# Sequence changes in a minibinder against a fungal SHSP domain

The binder covers two exposed β-strand edges, together with the neighbouring loops and a short helix, on an SHSP (small heat shock protein) domain-containing protein from Agaricales. It is a 93-residue minibinder whose fourth and fifth strands each pair with one of those edges through backbone hydrogen bonds.

Target sequence: MNCRADPSLYTLMVAALPPSITSDMVTISANKGDRLRINAQAWGGENAAHYEWQVSFPPRDVDLSRVQARFENGGLTVRVPRFSRW

Starting binder sequence: MLLFEIYVEDNKLVIKFNGKVVAEFELSKEEKEKLEKFFKEYGPIFIESKHVEYEFDDEDGNVILRVRLRVKSNGRVRVKIYDKNGKLLKKID

This is the structural model for those sequences.
């Protein structure tokens, strides 16, 4: 998983997920401001593809109430807005 | 568009999908007090995703509620609401 940090936005990118994973299988799990979990679980039980990423942010760095996730061409992009700092 | 919105109104947790209310859940007094404090500080939740889990934590880091939102293949929205111990409180299909 790659992360790009811009002043106002983190962009998290996961490329080349197997074709067995579709957008229906991707879960974004968040809490108020410091923990983001991304889960991709293919159907098929114990032997199915399974990916999990957990990202922790410094206190008050990000707004996890405004996460945007897009799944295109086997790639997952998750945009996480940052709070402005002076 | 796949936009979920979550907020508190009239003692209820309200969940919208693409601008339409898809679920309402009546809050206990304690839940209401804690969630109103959360939404006053952070504002409504707007998450663009097909499948969302959101954990509401109080100021001490304790879980208040968890919400799981899913857009089904037929385009309808499933909502599940869990208490602090992981017990399913409500399922809306």

Binder strand 4 runs along target Ser65 to Ala69, and strand 5 along target Thr27 to Asn31. Binder Phe38 and Tyr42, in helix 1, rest against target Lys32.

All structures and differences in binding come from a computer model's assessment of predicted interfaces, and none is measured. Each mutant is made from and compared with the parent, the best design at that point.

## 1. Proline 44 to valine, glutamate 53 to proline, aspartate 57 to leucine

Binder Pro44, in a loop, hydrogen-bonds through its backbone to target Arg66. On strand 5, Glu53 pairs with target Ile28 and Ala30, and Asp57 hydrogen-bonds to target Asn31. The mutant is predicted to bind far worse and is dropped. No reliable complex emerges. Proline plausibly disrupts the strand pairing, but this mutant cannot separate the three changes.

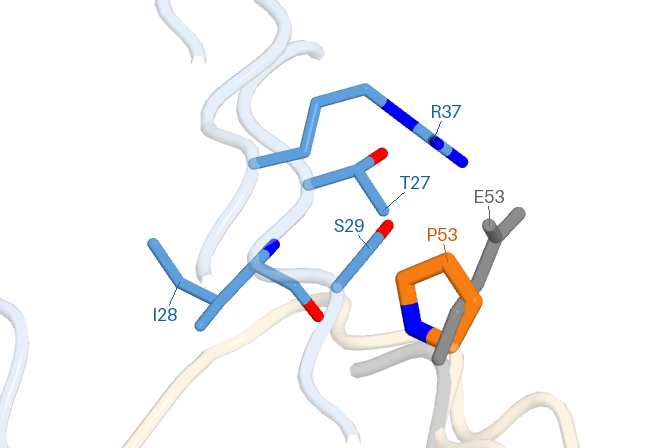
Glutamate 53 to proline, overlaid on the parent's pose, with the old side chain gray, the new one orange and target Thr27, Ile28, Ser29 and Arg37 blue. Throughout, dashed lines are the polar contacts of just the one model drawn; some don't hold up in repeat predictions, and the text doesn't count them.

## 2. Glutamate 48 to leucine

On strand 4, binder Glu48 pairs with the backbone of target Val67 and Ala69, hydrogen-bonds to target Gln68 and forms a salt bridge with target Arg70. With leucine, predicted binding is far worse, and the binder cannot be placed with confidence. A likely reason is that a hydrocarbon side chain offers these polar neighbours no hydrogen-bonding partner.

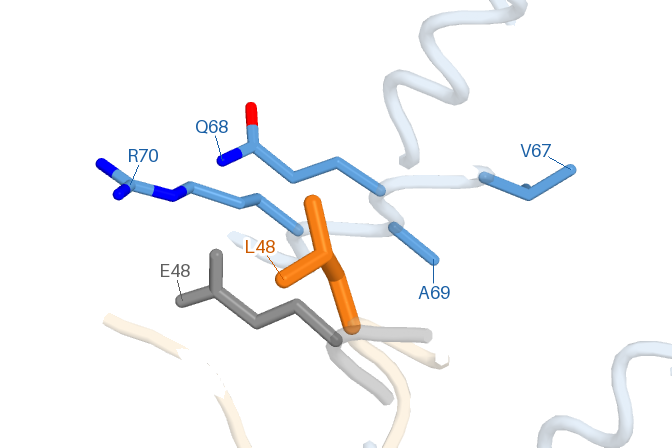
Glutamate 48 to leucine, overlaid on the parent's pose beside target Val67, Gln68, Ala69 and Arg70.

## 3. Isoleucine 45 to tyrosine

Binder Ile45, also on strand 4, lies against target Ser65. This mutant is predicted to bind worse, so isoleucine stays. Its contacts are uncertain, but the aromatic ring may be too bulky for the space beside the target loop.

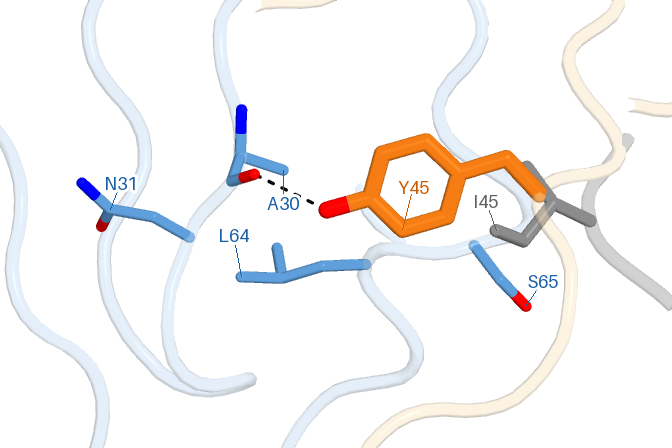
Isoleucine 45 to tyrosine, with target Ala30, Asn31, Leu64 and Ser65.

## 4. Serine 49 to valine

Binder Ser49 touches target Ile28 from the loop joining strands 4 and 5. The valine mutant is predicted to bind worse and has no well-defined position on the target. Although its neighbour is hydrophobic, a β-branched residue may fit this turn less easily than serine.

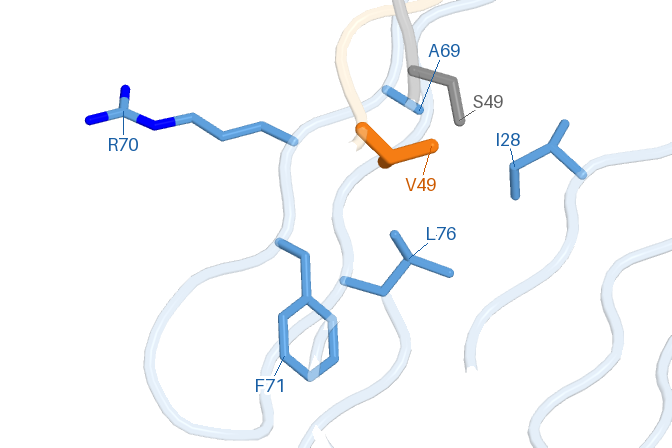
Serine 49 to valine, with target Ile28, Ala69, Arg70, Phe71 and Leu76.

## 5. Tyrosine 54 to alanine

From strand 5, binder Tyr54 covers target Ala30 and Asn31 and hydrogen-bonds to the latter's backbone. Shortening it gives a mutant predicted to bind far worse. The model finds no dependable arrangement, probably because a methyl group cannot replace the ring's packing or the hydroxyl's bonding.

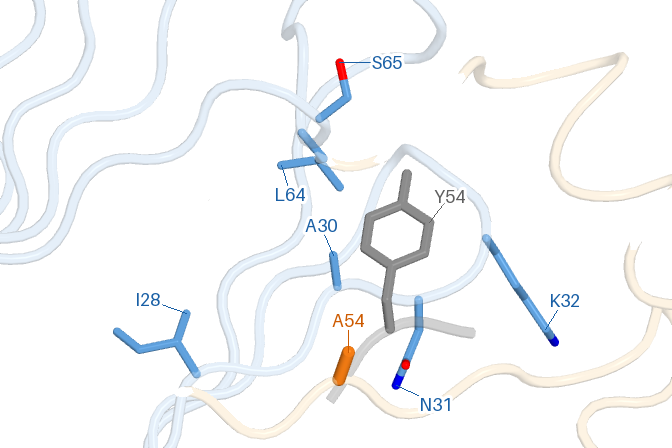
Tyrosine 54 to alanine, among target Ile28, Ala30, Asn31, Lys32, Leu64 and Ser65.

## 6. Isoleucine 45 to glutamate

This change places a charge where binder Ile45 meets target Ser65. Predicted binding is far worse, and the interface is unresolved. Glutamate favours strands less than isoleucine does, and partly burying its carboxylate may add a further cost.

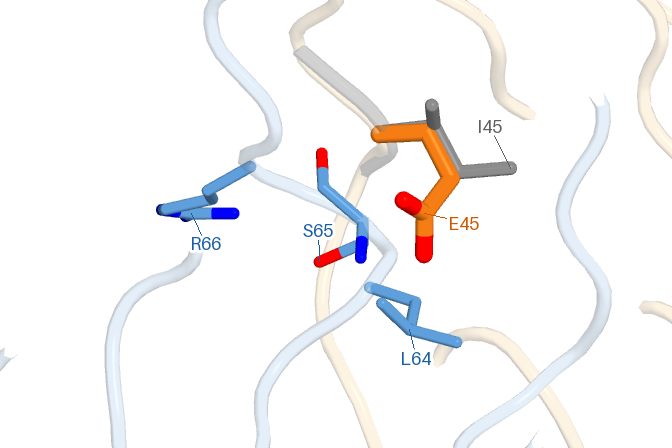
Isoleucine 45 to glutamate, overlaid on the parent's pose near target Leu64, Ser65 and Arg66.

## 7. Glutamate 59 to tyrosine

Binder Glu59 sits in a loop and only grazes target Lys32. The mutant is predicted to bind about as well as the parent and is not kept. Tyrosine makes the same glancing contact, while binder Tyr42 gains one with target Phe83. Position 59 seems too peripheral to matter much.

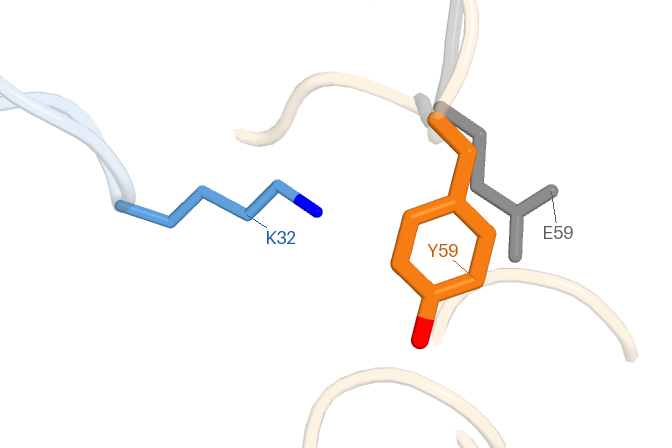
Glutamate 59 to tyrosine, near target Lys32.

## 8. Glutamate 53 to proline

Besides pairing with target Ile28 and Ala30, binder Glu53 touches target Thr27, hydrogen-bonds to target Ser29 and forms a salt bridge with target Arg37. With proline as the only change, the design is predicted to bind far worse. No credible complex results, consistent with proline lacking the amide hydrogen needed for strand pairing. This change alone could account for the first mutant's outcome.

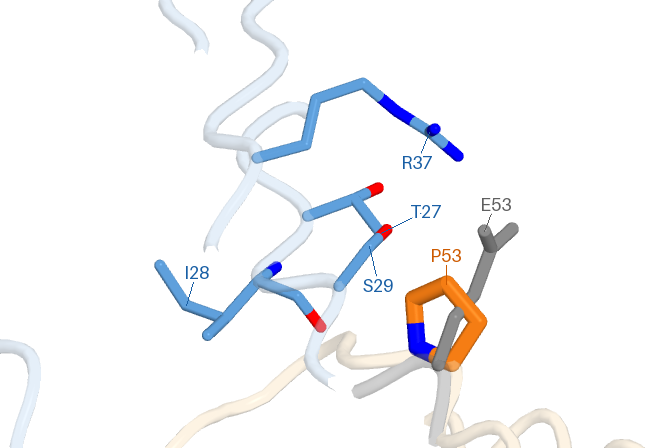
Glutamate 53 to proline, overlaid on the parent's pose against target Thr27, Ile28, Ser29 and Arg37.

## 9. Proline 44 to tyrosine

Binder Pro44, just before strand 4, has a backbone hydrogen bond to target Arg66. Predicted binding is essentially unchanged, and proline is retained. Tyrosine loses that bond and merely brushes target Ser65 and Arg66, while binder Ile47 gains contact with target Ser65. The proline ring therefore appears dispensable.

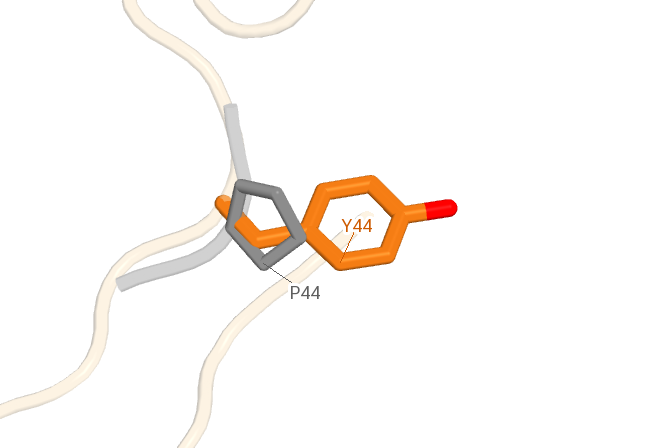
Proline 44 to tyrosine, with no target residue near enough to be drawn.

## 10. Glutamate 48 to phenylalanine

An aromatic ring replaces the binder carboxylate that engages target Gln68 and Arg70. The mutant is predicted to bind far worse, and its placement is unreliable. Together with the leucine result, this suggests that nonpolar side chains suit the site poorly.

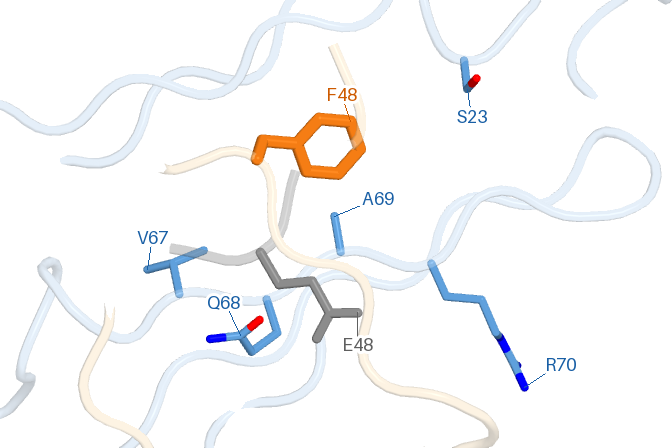
Glutamate 48 to phenylalanine, with target Ser23 and Val67 to Arg70.

## 11. Isoleucine 45 to valine

Binder Ile45, against target Ser65, is shortened by one carbon. This mutant is predicted to bind better and becomes the parent. Valine keeps the contact, although binder Tyr54 loses its hydrogen bond to target Asn31 and binder Glu55 its salt bridge with target Arg35. The contacts do not explain the gain. A snug site favouring a small, nonpolar, β-branched residue would fit all three replacements here.

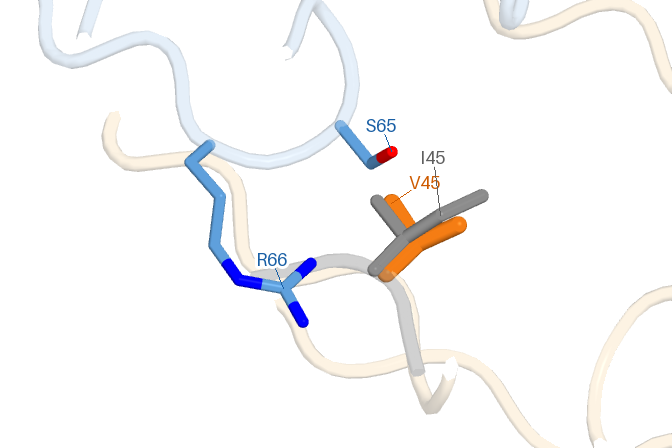
Isoleucine 45 to valine, beside target Ser65 and Arg66.

## 12. Leucine 2 to serine

Binder Leu2, near the amino terminus, has no persistent contact with the target. The serine mutant is predicted to bind better, and the change is carried forward. Serine has no lasting contact either, so the interface offers no explanation.

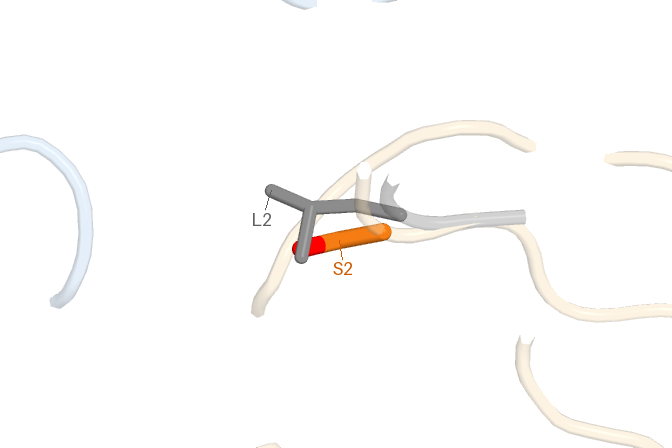
Leucine 2 to serine, with no target residue close enough to appear.

## 13. Histidine 51 to glycine

On strand 5, binder His51 leans on target Thr27 and pairs with the backbone of target Ile28. Removing the side chain gives a design predicted to bind better, which becomes the parent. Gly51 pairs with both Val26 and Ile28 of the target. Binder Arg70 now bonds to the backbone of target Asp24 and Val26, and binder Ile47 reaches target Ile28, while binder Lys50 loses a hydrogen bond to target Ser23. Losing the ring may let the chains approach more closely and extend their pairing.

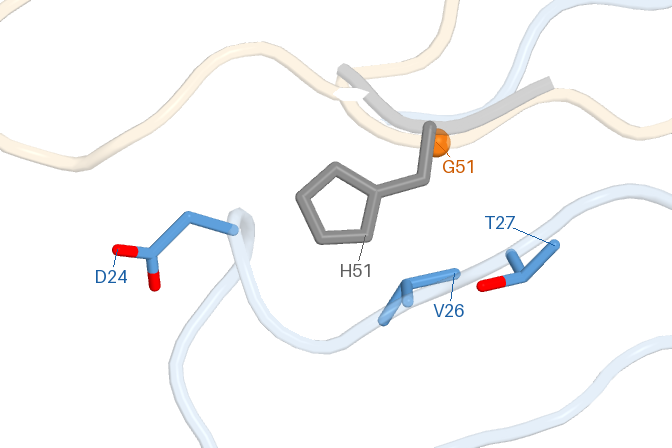
Histidine 51 to glycine, with target Asp24, Val26 and Thr27.

## 14. Glutamate 53 to arginine

In this parent, binder Glu53 retains its strand pairing, its hydrogen bond to target Ser29 and its salt bridge with target Arg37. The charge-reversed mutant is predicted to bind far worse, with no trustworthy geometry. Arginine can still pair through its backbone, so its bulk or repulsion from target Arg37 is the likelier cause.

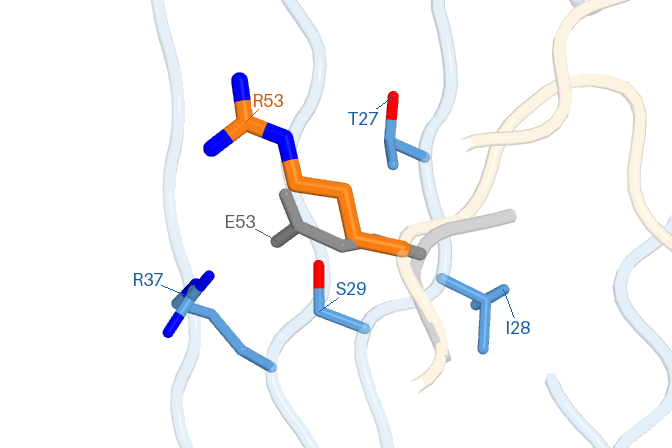
Glutamate 53 to arginine, overlaid on the parent's pose beside target Thr27, Ile28, Ser29 and Arg37.

## 15. Lysine 50 to asparagine

Binder Lys50, in a loop, rests on Ser23 and Asp24 of the target helix. The mutant is predicted to bind much as the parent does, and lysine stays. Asparagine touches and hydrogen-bonds to target Ser23, including its backbone, while binder Ile47 loses contact with target Ile28. The gains and losses may roughly cancel.

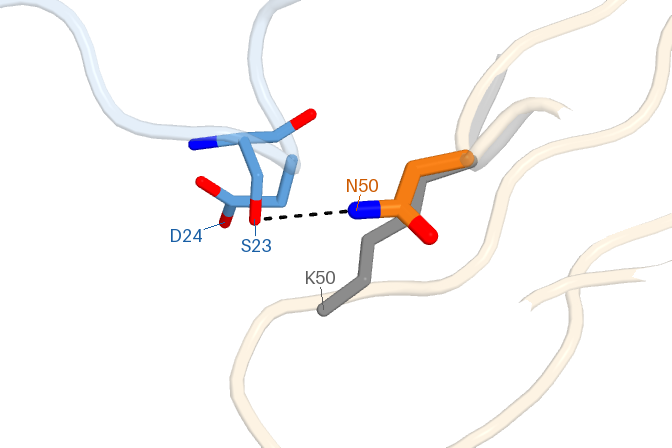
Lysine 50 to asparagine, beside target Ser23 and Asp24.

## 16. Phenylalanine 46 to tyrosine, glutamate 48 to phenylalanine, glutamate 55 to alanine

Binder Phe46 pairs with target Ser65 and lies against target Arg66. Binder Glu48 engages target Val67 to Arg70, and binder Glu55 pairs with target Ala30. The combination is predicted to bind far worse and yields no interpretable interface. Phenylalanine 48, unfavourable alone in an earlier parent, is the likely cause, while the effects of the other changes remain unknown.

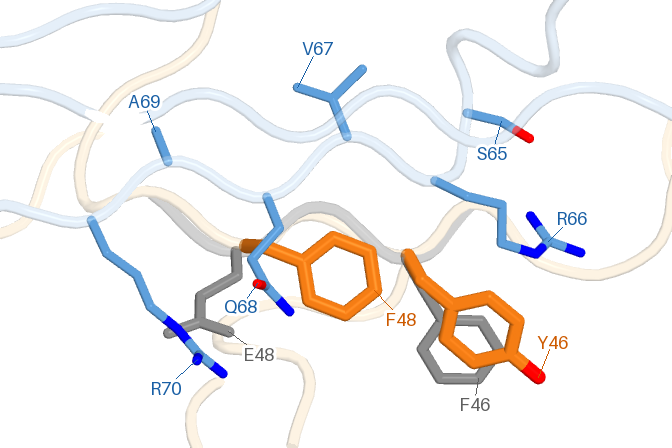
Glutamate 48 to phenylalanine and phenylalanine 46 to tyrosine, overlaid on the parent's pose along target Ser65 to Arg70.

## 17. Phenylalanine 46 to glutamine, isoleucine 47 to methionine, glutamate 48 to glutamine

These residues are consecutive on binder strand 4. Phe46 lies against target Arg66, Ile47 against target Ile28, Ser65 and Val67, and Glu48 against target Gln68 and Arg70. The mutant is predicted to bind better, and all three changes are kept.

Both glutamines preserve the backbone pairing, and Met47 adds target Arg66 to isoleucine's contacts. Gln48 still touches target Gln68, without the former side-chain hydrogen bond or salt bridge. Binder Lys50, Asp58 and Ser73 gain hydrogen bonds to target Ser23, Lys32 and Asp24, respectively, while binder Ser49 leaves target Ile28. Flexible methionine may fit better between the target's edges, but no single change can be credited. In this setting, position 48 appears not to need a charge.

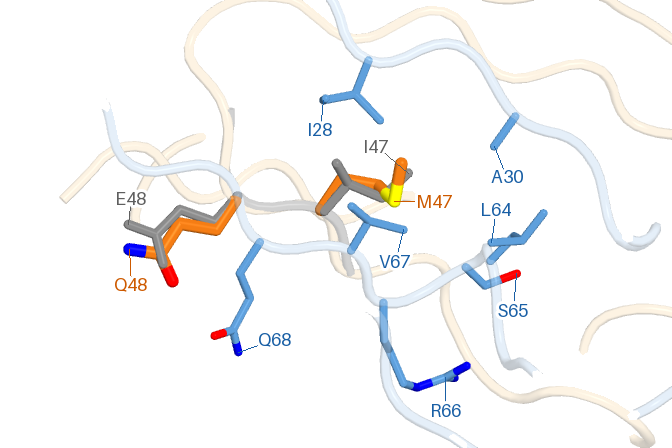
Isoleucine 47 to methionine and glutamate 48 to glutamine, with target Ile28, Ala30 and Leu64 to Gln68.

## The final design and the target's preferences

Mutant 17 is the best design overall and is predicted to bind far better than the start, with a confidently modelled interface. It carries Ser2, Val45, Gln46, Met47, Gln48 and Gly51.

Final binder sequence: MSLFEIYVEDNKLVIKFNGKVVAEFELSKEEKEKLEKFFKEYGPVQMQSKGVEYEFDDEDGNVILRVRLRVKSNGRVRVKIYDKNGKLLKKID

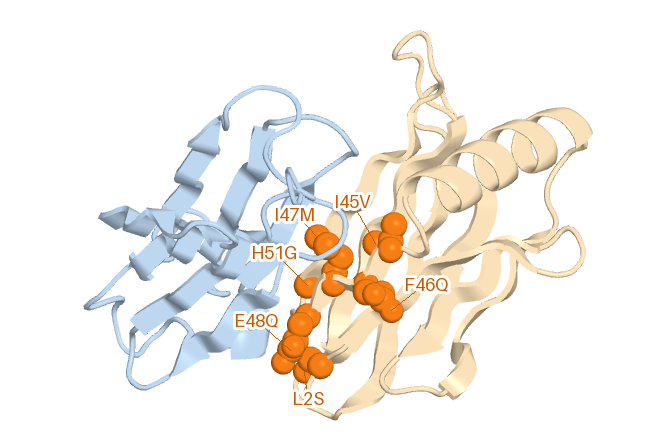
The final complex, with the target pale blue, the binder pale orange and side chains that differ from the start shown as orange spheres.

The predictions favour a binder that pairs with both target edges. Binder positions 46 and 48 bond to the backbone of target Ser65, Val67 and Ala69, and positions 51, 53 and 55 to that of target Val26, Ile28 and Ala30.

On binder strand 4, they favour compact valine at 45, a hydrophobic residue such as methionine or isoleucine at 47, and polar glutamate or glutamine at 48. On strand 5, they favour glycine at 51, glutamate at 53 and a large side chain, here tyrosine, at 54. Loop positions 44, 50 and 59 each tolerate the replacement tested.

The predictions argue against proline or arginine at binder position 53, leucine or phenylalanine at 48, glutamate at 45 and alanine at 54. Less strongly, they also disfavour tyrosine at 45 and valine at 49.